# A nanobody against phosphatidylglycerol/phosphatidylinositol transfer protein

The target is phosphatidylglycerol/phosphatidylinositol transfer protein from an unclassified Mortierella.

Target sequence: MKVNASFVILATAALAVVSAQTGPFTSFADCVTSPTQLTTTSFSLAPVPMCIAKPYCLTTTGTLSTAIIAGAKLAILGKYLQRVVYIDNRDLCTVLAANGTPCPVAAGPITLNMCINVKPNFWPNVPTNFQFQAVNGDGNILFCKAGKIPSFALNL

Starting nanobody, numbered sequentially along the chain: DVQLVESGGGLVHPGGSLRLSCAASGRTSSISKMGWFRQAPGKDREFVAAINWGSGKTYYADSVQGRFTISRDNDKNSVYLQMNSLKPEDTAVYYCAAAVLLSETNGEDSYDYWGRGTQVTVSS

The two are predicted to dock like this:
Amino acid sequence: MKVNASFVILATAALAVVSAQTGPFTSFADCVTSPTQLTTTSFSLAPVPMCIAKPYCLTTTGTLSTAIIAGAKLAILGKYLQRVVYIDNRDLCTVLAANGTPCPVAAGPITLNMCINVKPNFWPNVPTNFQFQAVNGDGNILFCKAGKIPSFALNL
Amino acid sequence: DVQLVESGGGLVHPGGSLRLSCAASGRTSSISKMGWFRQAPGKDREFVAAINWGSGKTYYADSVQGRFTISRDNDKNSVYLQMNSLKPEDTAVYYCAAAVLLSETNGEDSYDYWGRGTQVTVSS
């Protein structure tokens, strides 16, 4: 009687990534044409789709021309059919501090991670035109990024 | 949402002055810029003036530069347009506008909220 022991050893394998594929969204365009204080080399949002009351993170790399200082703010504006359907306005330095880069953030090469919970309100189940704008404590624009991001209302 | 209410319009003689006010209410902490537009009968709405809420930087159309002054009162969530040396060509409905995002352009499409307008008439 032959026992085929080799097929038991298998293992494992491969693994795949589990899960609902929620790879980062990267199809952003600038929403201003003048120079900004952060010159970005990458800008991404994960996870997508964005879900009510769940976190998402904006991650960017680039070069700061000046320090990020207190009074900086991050605005998140969602529009559908030219109507404002989402507004979230945060203290940028509070968001950065919670993600390991407290203000002041020195000029030069930088990676910023900005994690935010989606507000717990009703959320449209359609791709939404989002704009993400940071304004420094001196009133000048750090960055402005726009993208049509998948979103939906959840019955959670 | 944000609501904008204009006031201070009226009838003045050429060379006169008026001061327009715009009060914002609702989610006003979202506002980054406020401005004024005007629309004369039969014409497109045109930019007049704007103020960056954070820095206080101001912008003016060439046709009003030196005659009009925009200012703000952060405590009252209000902007003002002081209009001096008024001309018949300044006759229009004046609209207050507010933007959530800051922009260096002042086209209508960079503003998210609009008031109902106030009439300014400059005539003999």
């Amino acid at each position: 009687m032959k026992v085929n022991a080799s097929f038991v050893i298998l293992a494992t394998a491969a693994l795949a990534v589990v899960s609902a594929q929620t790879g980062p969204f990267t199809s952003f365009a600038d929403c201003v044409t003048s120079p900004t204080q952060l010159t970005t080399t990458s800008f991404s949002l994960a996870p997508v789709p964005m879900c009510i009351a769940k976190p998402y993170c904006l991650t960017t790399t680039g070069t700061l021309s000046t320090a990020i200082i207190a009074g900086a703010k991050l605005a998140i504006l969602g529009k559908y059919l030219q109507r404002v359907v989402y507004i979230d306005n945060r203290d940028l330095c509070t968001v950065l501090a919670a993600n390991g880069t407290p203000c002041p953030v020195a000029a030069g090469p930088i990676t910023l991670n900005m994690c935010i919970n989606v507000k717990p309100n009703f959320w449209p189940n359609v791709p939404t035109n989002f704009q993400f704008q940071a304004v420094n404590g001196d009133g000048n624009i750090l960055f402005c990024k726009a993208g049509k991001i998948p979103s939906f209302a959840l019955n959670l | 949402d944000v609501q904008l209410v204009e006031s201070g319009g009226g009838l003045v003689h050429p060379g006169g002055s008026l001061r327009l006010s715009c009060a914002a209410s609702g989610r006003t902490s979202s506002i980054s810029k406020m401005g004024w537009f005007r629309q004369a009968p039969g014409k497109d709405r045109e930019f007049v003036a704007a103020i960056n809420w954070g820095s206080g930087k101001t912008y003016y159309a060439d046709s009003v530069q030196g005659r009009f002054t925009i200012s703000r009162d952060n405590d009252k969530n209000s902007v003002y347009l002081q209009m001096n040396s008024l001309k018949p060509e300044d006759t229009a409905v004046y609209y207050c506008a507010a933007a959530v995002l800051l922009s260096e352009t002042n086209g209508e499409d960079s503003y998210d909220y609009w008031g109902r307008g106030t009439q300014v008439t400059v005539s003999s």

All structures and binding outcomes here are computed predictions, not measurements.

## CDR3 against the target's strands

Design 1 introduces S29R/L101S. The binder's Ser29, in CDR1, grazes target Lys73 and Asn89, while Leu101, in CDR3, rests against target Leu77, Gln131 and Gln133. With these substitutions, predicted affinity falls sharply. No reliable bound structure emerges. Serine may be too small and polar to replace leucine's packing, though the new arginine could also contribute.

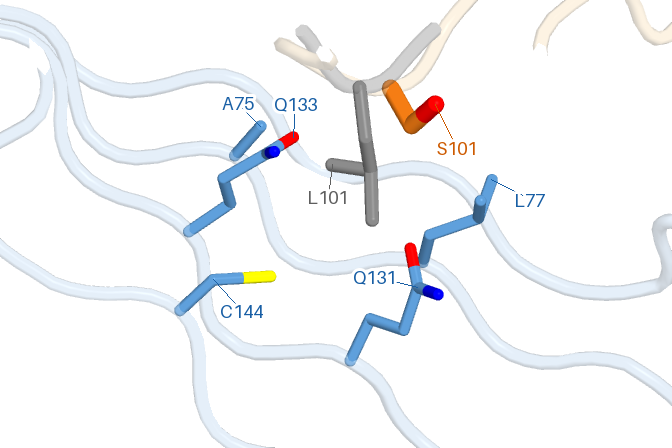
L101S beside target Leu77, Gln131 and Gln133, with the old side chain gray, the new one orange and target residues blue. The close-ups each come from a single predicted structure, whose polar contacts are dashed; the text follows the consensus of the predictions, so the two can differ.

Design 2 applies S30T/L101R to the starting sequence, replacing the same leucine along with CDR1 Ser30, which lies against target Ile87. The pair appears to impair modelled binding severely. The binder's placement becomes uncertain, plausibly because a long, charged arginine suits the surface around target Leu77 no better than serine does.

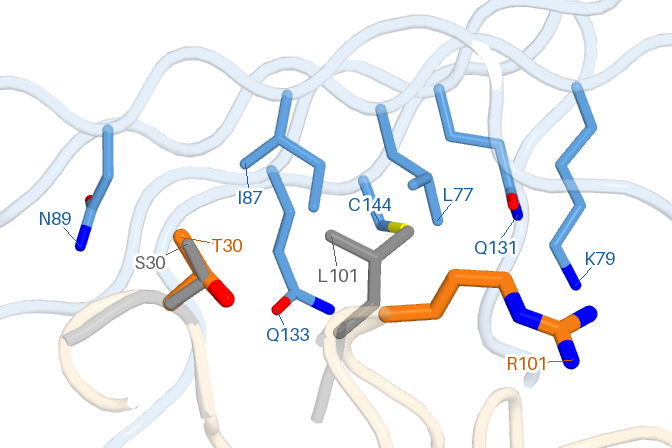
L101R and S30T laid onto the earlier design's pose, near target Leu77, Ile87, Gln131 and Gln133.

## CDR1, CDR2 and the flanks of CDR3

Design 3 carries S55Q/Y113V. Binder Ser55, in CDR2, has no lasting contact, and Tyr113, in CDR3, brushes target Val84 and Ile87. The change hurts predicted binding. Gln55 gains a hydrogen bond to the backbone of target Asp138, while Val113 makes no steady contact. Losing the tyrosine ring, whether as a contact or as support for CDR3, may outweigh the new bond.

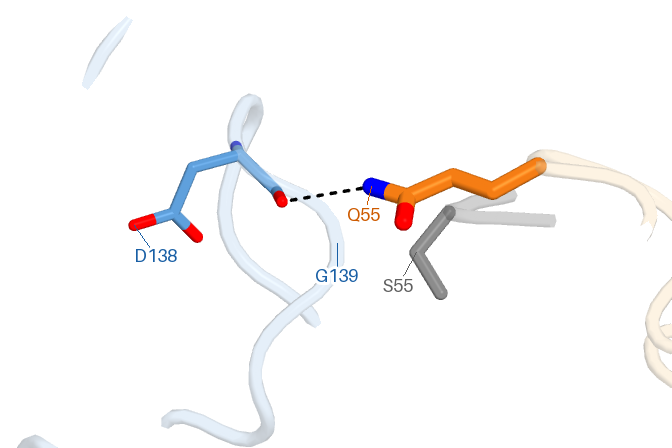
S55Q with target Asp138 and Gly139.

Design 4 combines R27K/S29D/S30T/Y113D. CDR1 Arg27 lightly touches target Ile87, so all of the replaced residues sit on or near the strand carrying that isoleucine. Modified this way, the binder loses much of its predicted affinity and has no dependable bound position. The added aspartates may be unwelcome near the nonpolar target residues Val84 and Ile87, but no substitution is isolated.

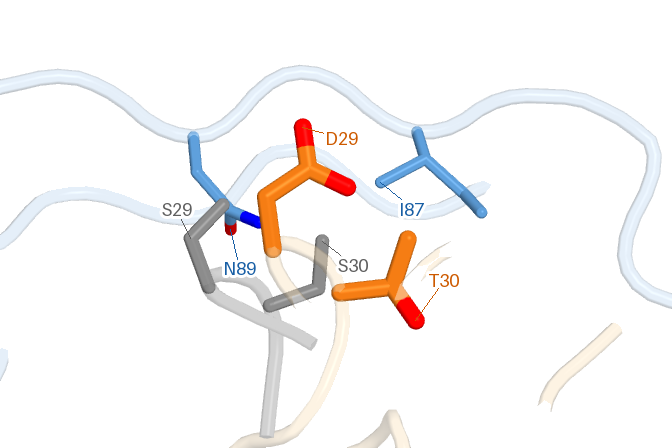
S30T and S29D with target Ile87 and Asn89.

Design 5 makes R27D/S32I/V100F/E104G. In CDR1, Arg27 skims target Ile87 and Ser32 has no steady partner. In CDR3, Val100 leans on target Leu77 and Glu104 just reaches target Ser34. The set appears to impair binding in the model. Phe100 keeps target Leu77 and adds Val84 and Ile87, while contacts at the other substituted positions stay as they were. The contacts do not explain the loss, although glycine could make the loop more costly to order.

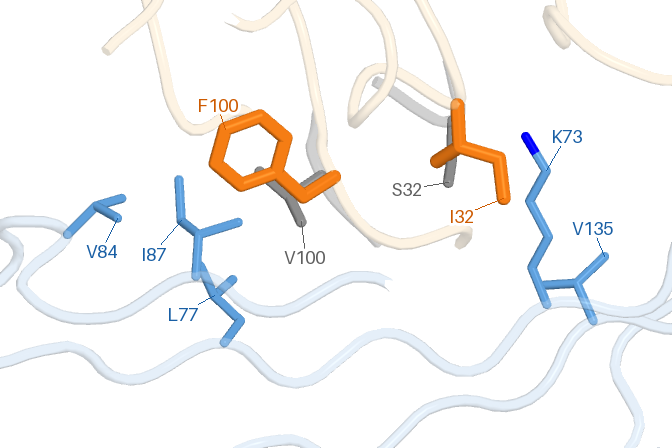
V100F and S32I with target Lys73, Leu77, Val84 and Ile87.

## The middle of CDR3 and its surroundings

Design 6 tests R27K/S30F/V100K/L102I. Binder Arg27 and Ser30 meet target Ile87, and Val100 meets target Leu77. Binder Leu102 nestles against target Val135 and Ile141, and its backbone hydrogen-bonds to target Gln133. The change badly hurts predicted binding, leaving no trustworthy complex. A lysine charge beside target Leu77 is one likely cost, and isoleucine's branching next to a bonded backbone may be another.

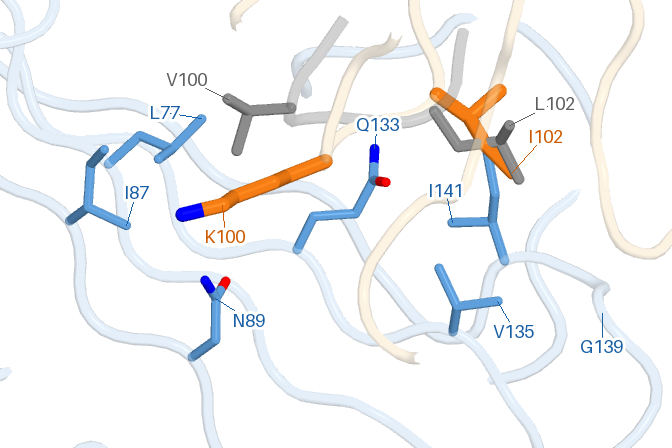
L102I and V100K with target Leu77, Gln133, Val135 and Ile141.

Design 7 brings in R27K/S32N/L101N/L102N. The binder's Arg27 and Ser32 offer little contact, whereas its adjacent leucines cover target Leu77, Gln131, Gln133, Val135 and Ile141. Through these substitutions, computed affinity drops steeply, and the binder cannot be placed with confidence. Asparagine is close to leucine in size, which suggests that the loss of nonpolar character matters.

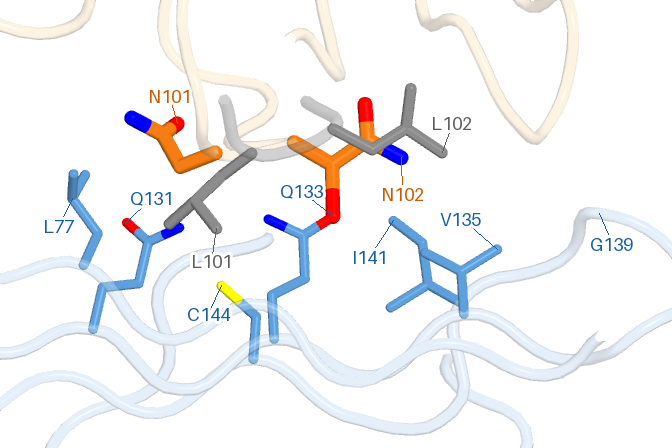
L102N and L101N with target Leu77, Gln131, Gln133, Val135 and Ile141.

Design 8 introduces S32A/G54N/L101I/E104D. Binder Ser32 and CDR2 Gly54 have no steady contacts, Leu101 sits on target Leu77, Gln131 and Gln133, and Glu104 grazes target Ser34. The combination appears to improve predicted binding, and it becomes the working design.

Ile101 keeps the leucine's partners. Asp104 now lies against target Val32 and Thr33 and hydrogen-bonds to both the backbone and side chains of target Thr33 and Ser34. Asn54 brushes target Lys73, Val135 and Gly139, while Ala32 stays unengaged. Elsewhere, binder Val100 gains target Ile87 and binder Leu102 loses target Val135. The shorter aspartate probably holds its carboxylate at a better distance from the target loop's amide and hydroxyl groups, though the gain cannot be assigned to it alone.

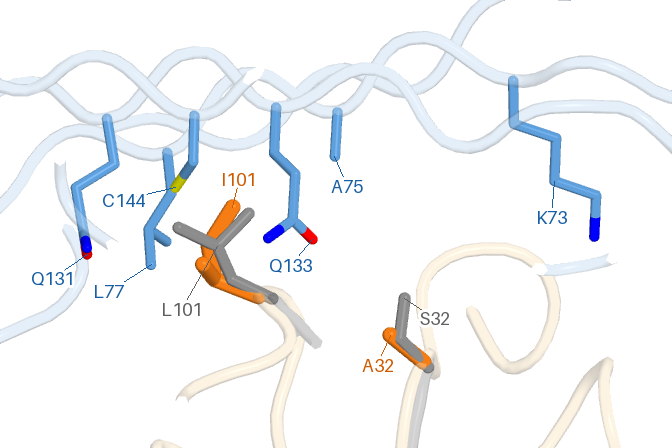
L101I and S32A with target Lys73, Leu77, Gln131 and Gln133.

Design 9 applies D104N/D112F to this working design. Binder Asp104 holds the target loop from Val32 to Ser34, and Asp112, later in CDR3, forms a salt bridge with target Lys79. The change greatly hurts modelled binding, and no convincing bound arrangement remains. Removing both carboxylates likely weakens two separate polar anchors at once.

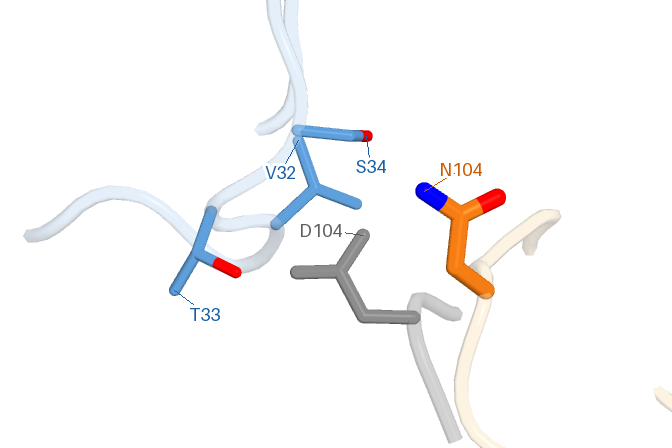
D104N laid onto the earlier design's pose, beside target Val32, Thr33 and Ser34.

Design 10 carries S30F/L102F. Binder Ser30 touches target Ile87, while Leu102 touches target Ile141 and bonds through its backbone to target Gln133. With the phenylalanines in place, predicted affinity falls. Phe30 spreads across target Ile87, Asp88 and Asn89, and Phe102 keeps the leucine's contacts. However, binder Arg27 loses a hydrogen bond to the backbone of target Ile87, and Asp104 loses its packing with target Val32. The larger rings may nudge their neighbours out of position.

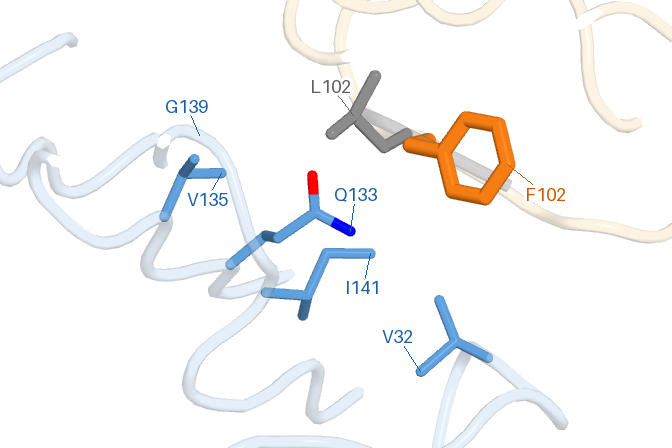
L102F with target Val32, Gln133, Val135 and Ile141.

Design 11 makes L102T/D104N, replacing the binder's leucine on target Ile141 and its aspartate on the target's Val32 to Ser34 loop. The pair appears to impair computed binding heavily. Thr102 retains the leucine's partners, but Asn104 keeps only a hydrogen bond to target Ser34, and binder Arg27 again loses its bond to target Ile87. A neutral amide is a weaker hydrogen-bond acceptor than a carboxylate, which may explain much of the decline.

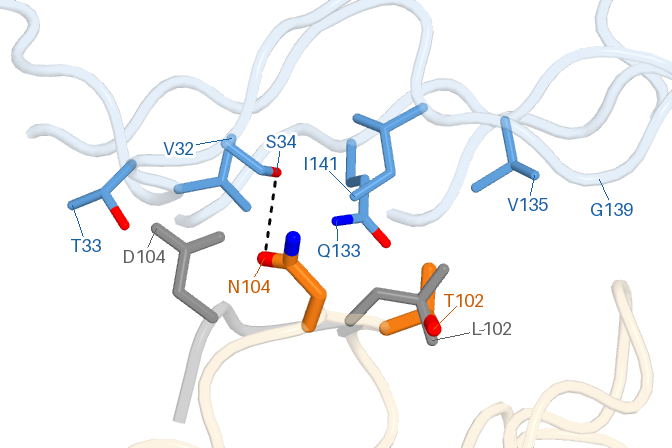
L102T and D104N with target Val32, Thr33, Ser34, Gln133 and Ile141.

Design 12 combines S30W/I101N/L102H/D104H. The outgoing residues contact, in order, the target's Ile87, the patch around Leu77, Gln133 and Ile141, and the Val32 to Ser34 loop. The change hurts predicted binding severely, and the model settles on no reliable complex. Added bulk, lost nonpolar packing and the missing carboxylate could all play a part.

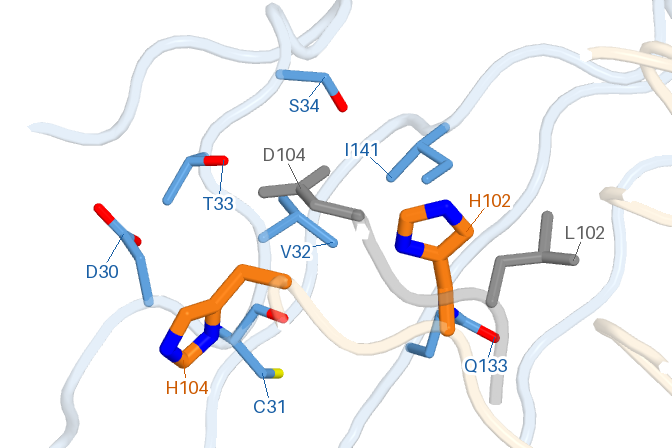
D104H and L102H with target Val32, Thr33, Ser34, Gln133 and Ile141.

## Contacts across the CDRs

Design 13 tests S29N/D112W. Binder Ser29 skims target Lys73 and Asn89, and Asp112 pairs with target Lys79. Through these substitutions, expected affinity falls sharply, and the binding position is uncertain. As in design 9, an aromatic residue replaces the charge partner of target Lys79. Here binder Asp104 is retained, which strengthens the inference that the salt bridge matters.

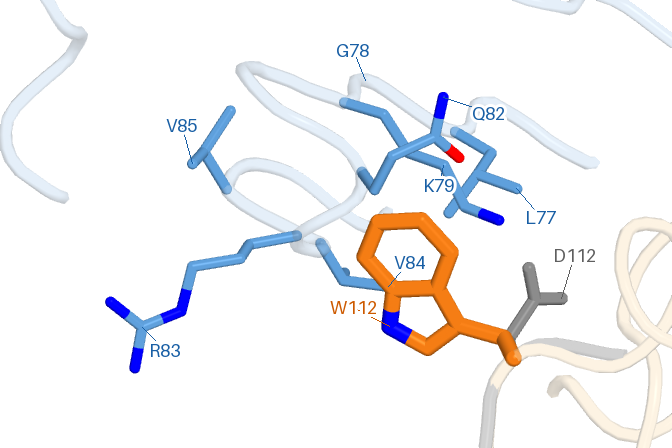
D112W laid onto the earlier design's pose, near target Leu77, Lys79 and Val84.

Design 14 introduces K33R/S110T. Neither CDR1 Lys33 nor CDR3 Ser110 holds a steady contact with the target. The pair appears to improve modelled binding and is carried into the working design. Binder Arg33 and Thr110 make no lasting contact either, so the contacts do not explain the gain. An indirect effect on loop shape is possible.

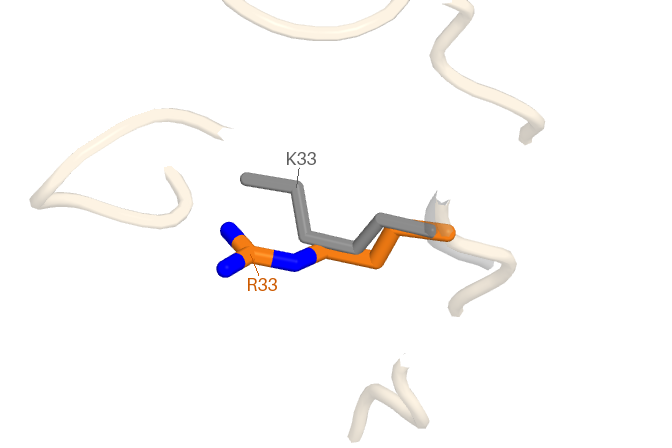
K33R, with no target residue close enough to be drawn.

Design 15 applies S55P/L102A to the updated working design. Binder Ser55 now grazes target Gly139, and Leu102 still engages target Gln133 and Ile141. The change strongly hurts predicted binding and is not kept. Pro55 settles against target Gly139, and binder Asp112 gains packing with target Val84. Ala102 keeps the backbone bond but no longer reaches target Ile141, and binder Asp104 loses its bond to the backbone of target Thr33. Alanine is probably too short to seat this part of CDR3, though proline may also strain CDR2.

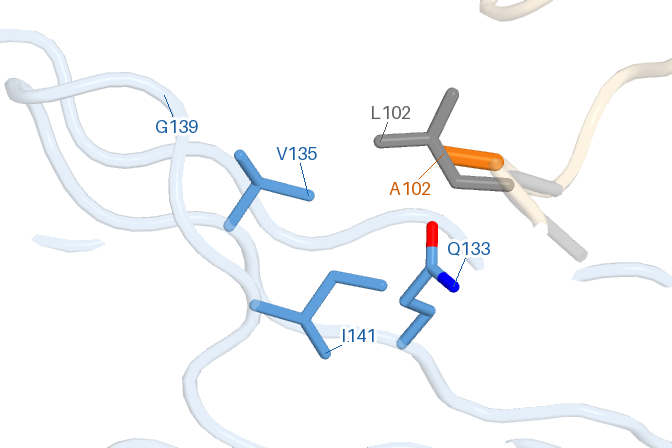
L102A with target Gln133, Val135, Gly139 and Ile141.

## The whole interface

The best overall is design 14, which carries S32A/K33R/G54N/L101I/E104D/S110T. It is predicted to bind far better than the starting nanobody, and its interface is modelled with confidence.

Final sequence: DVQLVESGGGLVHPGGSLRLSCAASGRTSSIARMGWFRQAPGKDREFVAAINWNSGKTYYADSVQGRFTISRDNDKNSVYLQMNSLKPEDTAVYYCAAAVILSDTNGEDTYDYWGRGTQVTVSS

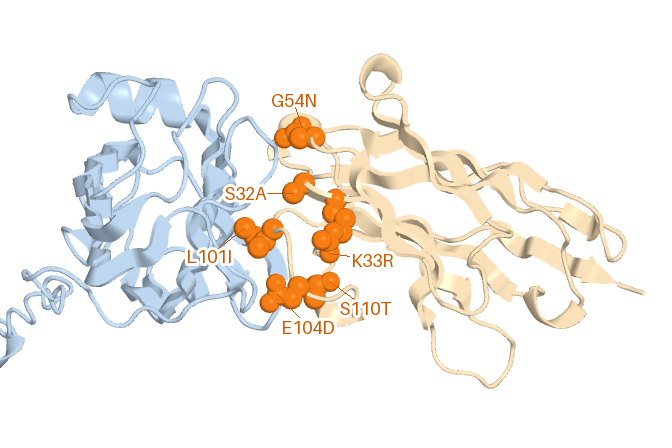
The final complex, with the target pale blue, the binder pale orange and side chains that differ from the start as orange spheres.

The predictions favor a run of medium-sized aliphatic residues in CDR3: Val100 on target Leu77 and Ile87, Ile101 on target Leu77, Gln131 and Gln133, and Leu102 on target Ile141 with its backbone bonded to target Gln133. They also favor short acidic side chains, with binder Asp104 hydrogen-bonding to target Thr33 and Ser34 and binder Asp112 pairing with target Lys79. In CDR1, Arg27 and the small Ser30 cover target Ile87, although the arginine sits near the like charge of target Lys119.

Designs fare worse in prediction when they put polar or charged residues at binder positions 100 to 102, shrink Leu102, remove either aspartate, or add aromatic bulk at 30, 100, 102 or 112. Extra contacts do not by themselves ensure a gain. Every design changes more than one residue, so these preferences are inferred from combinations of substitutions.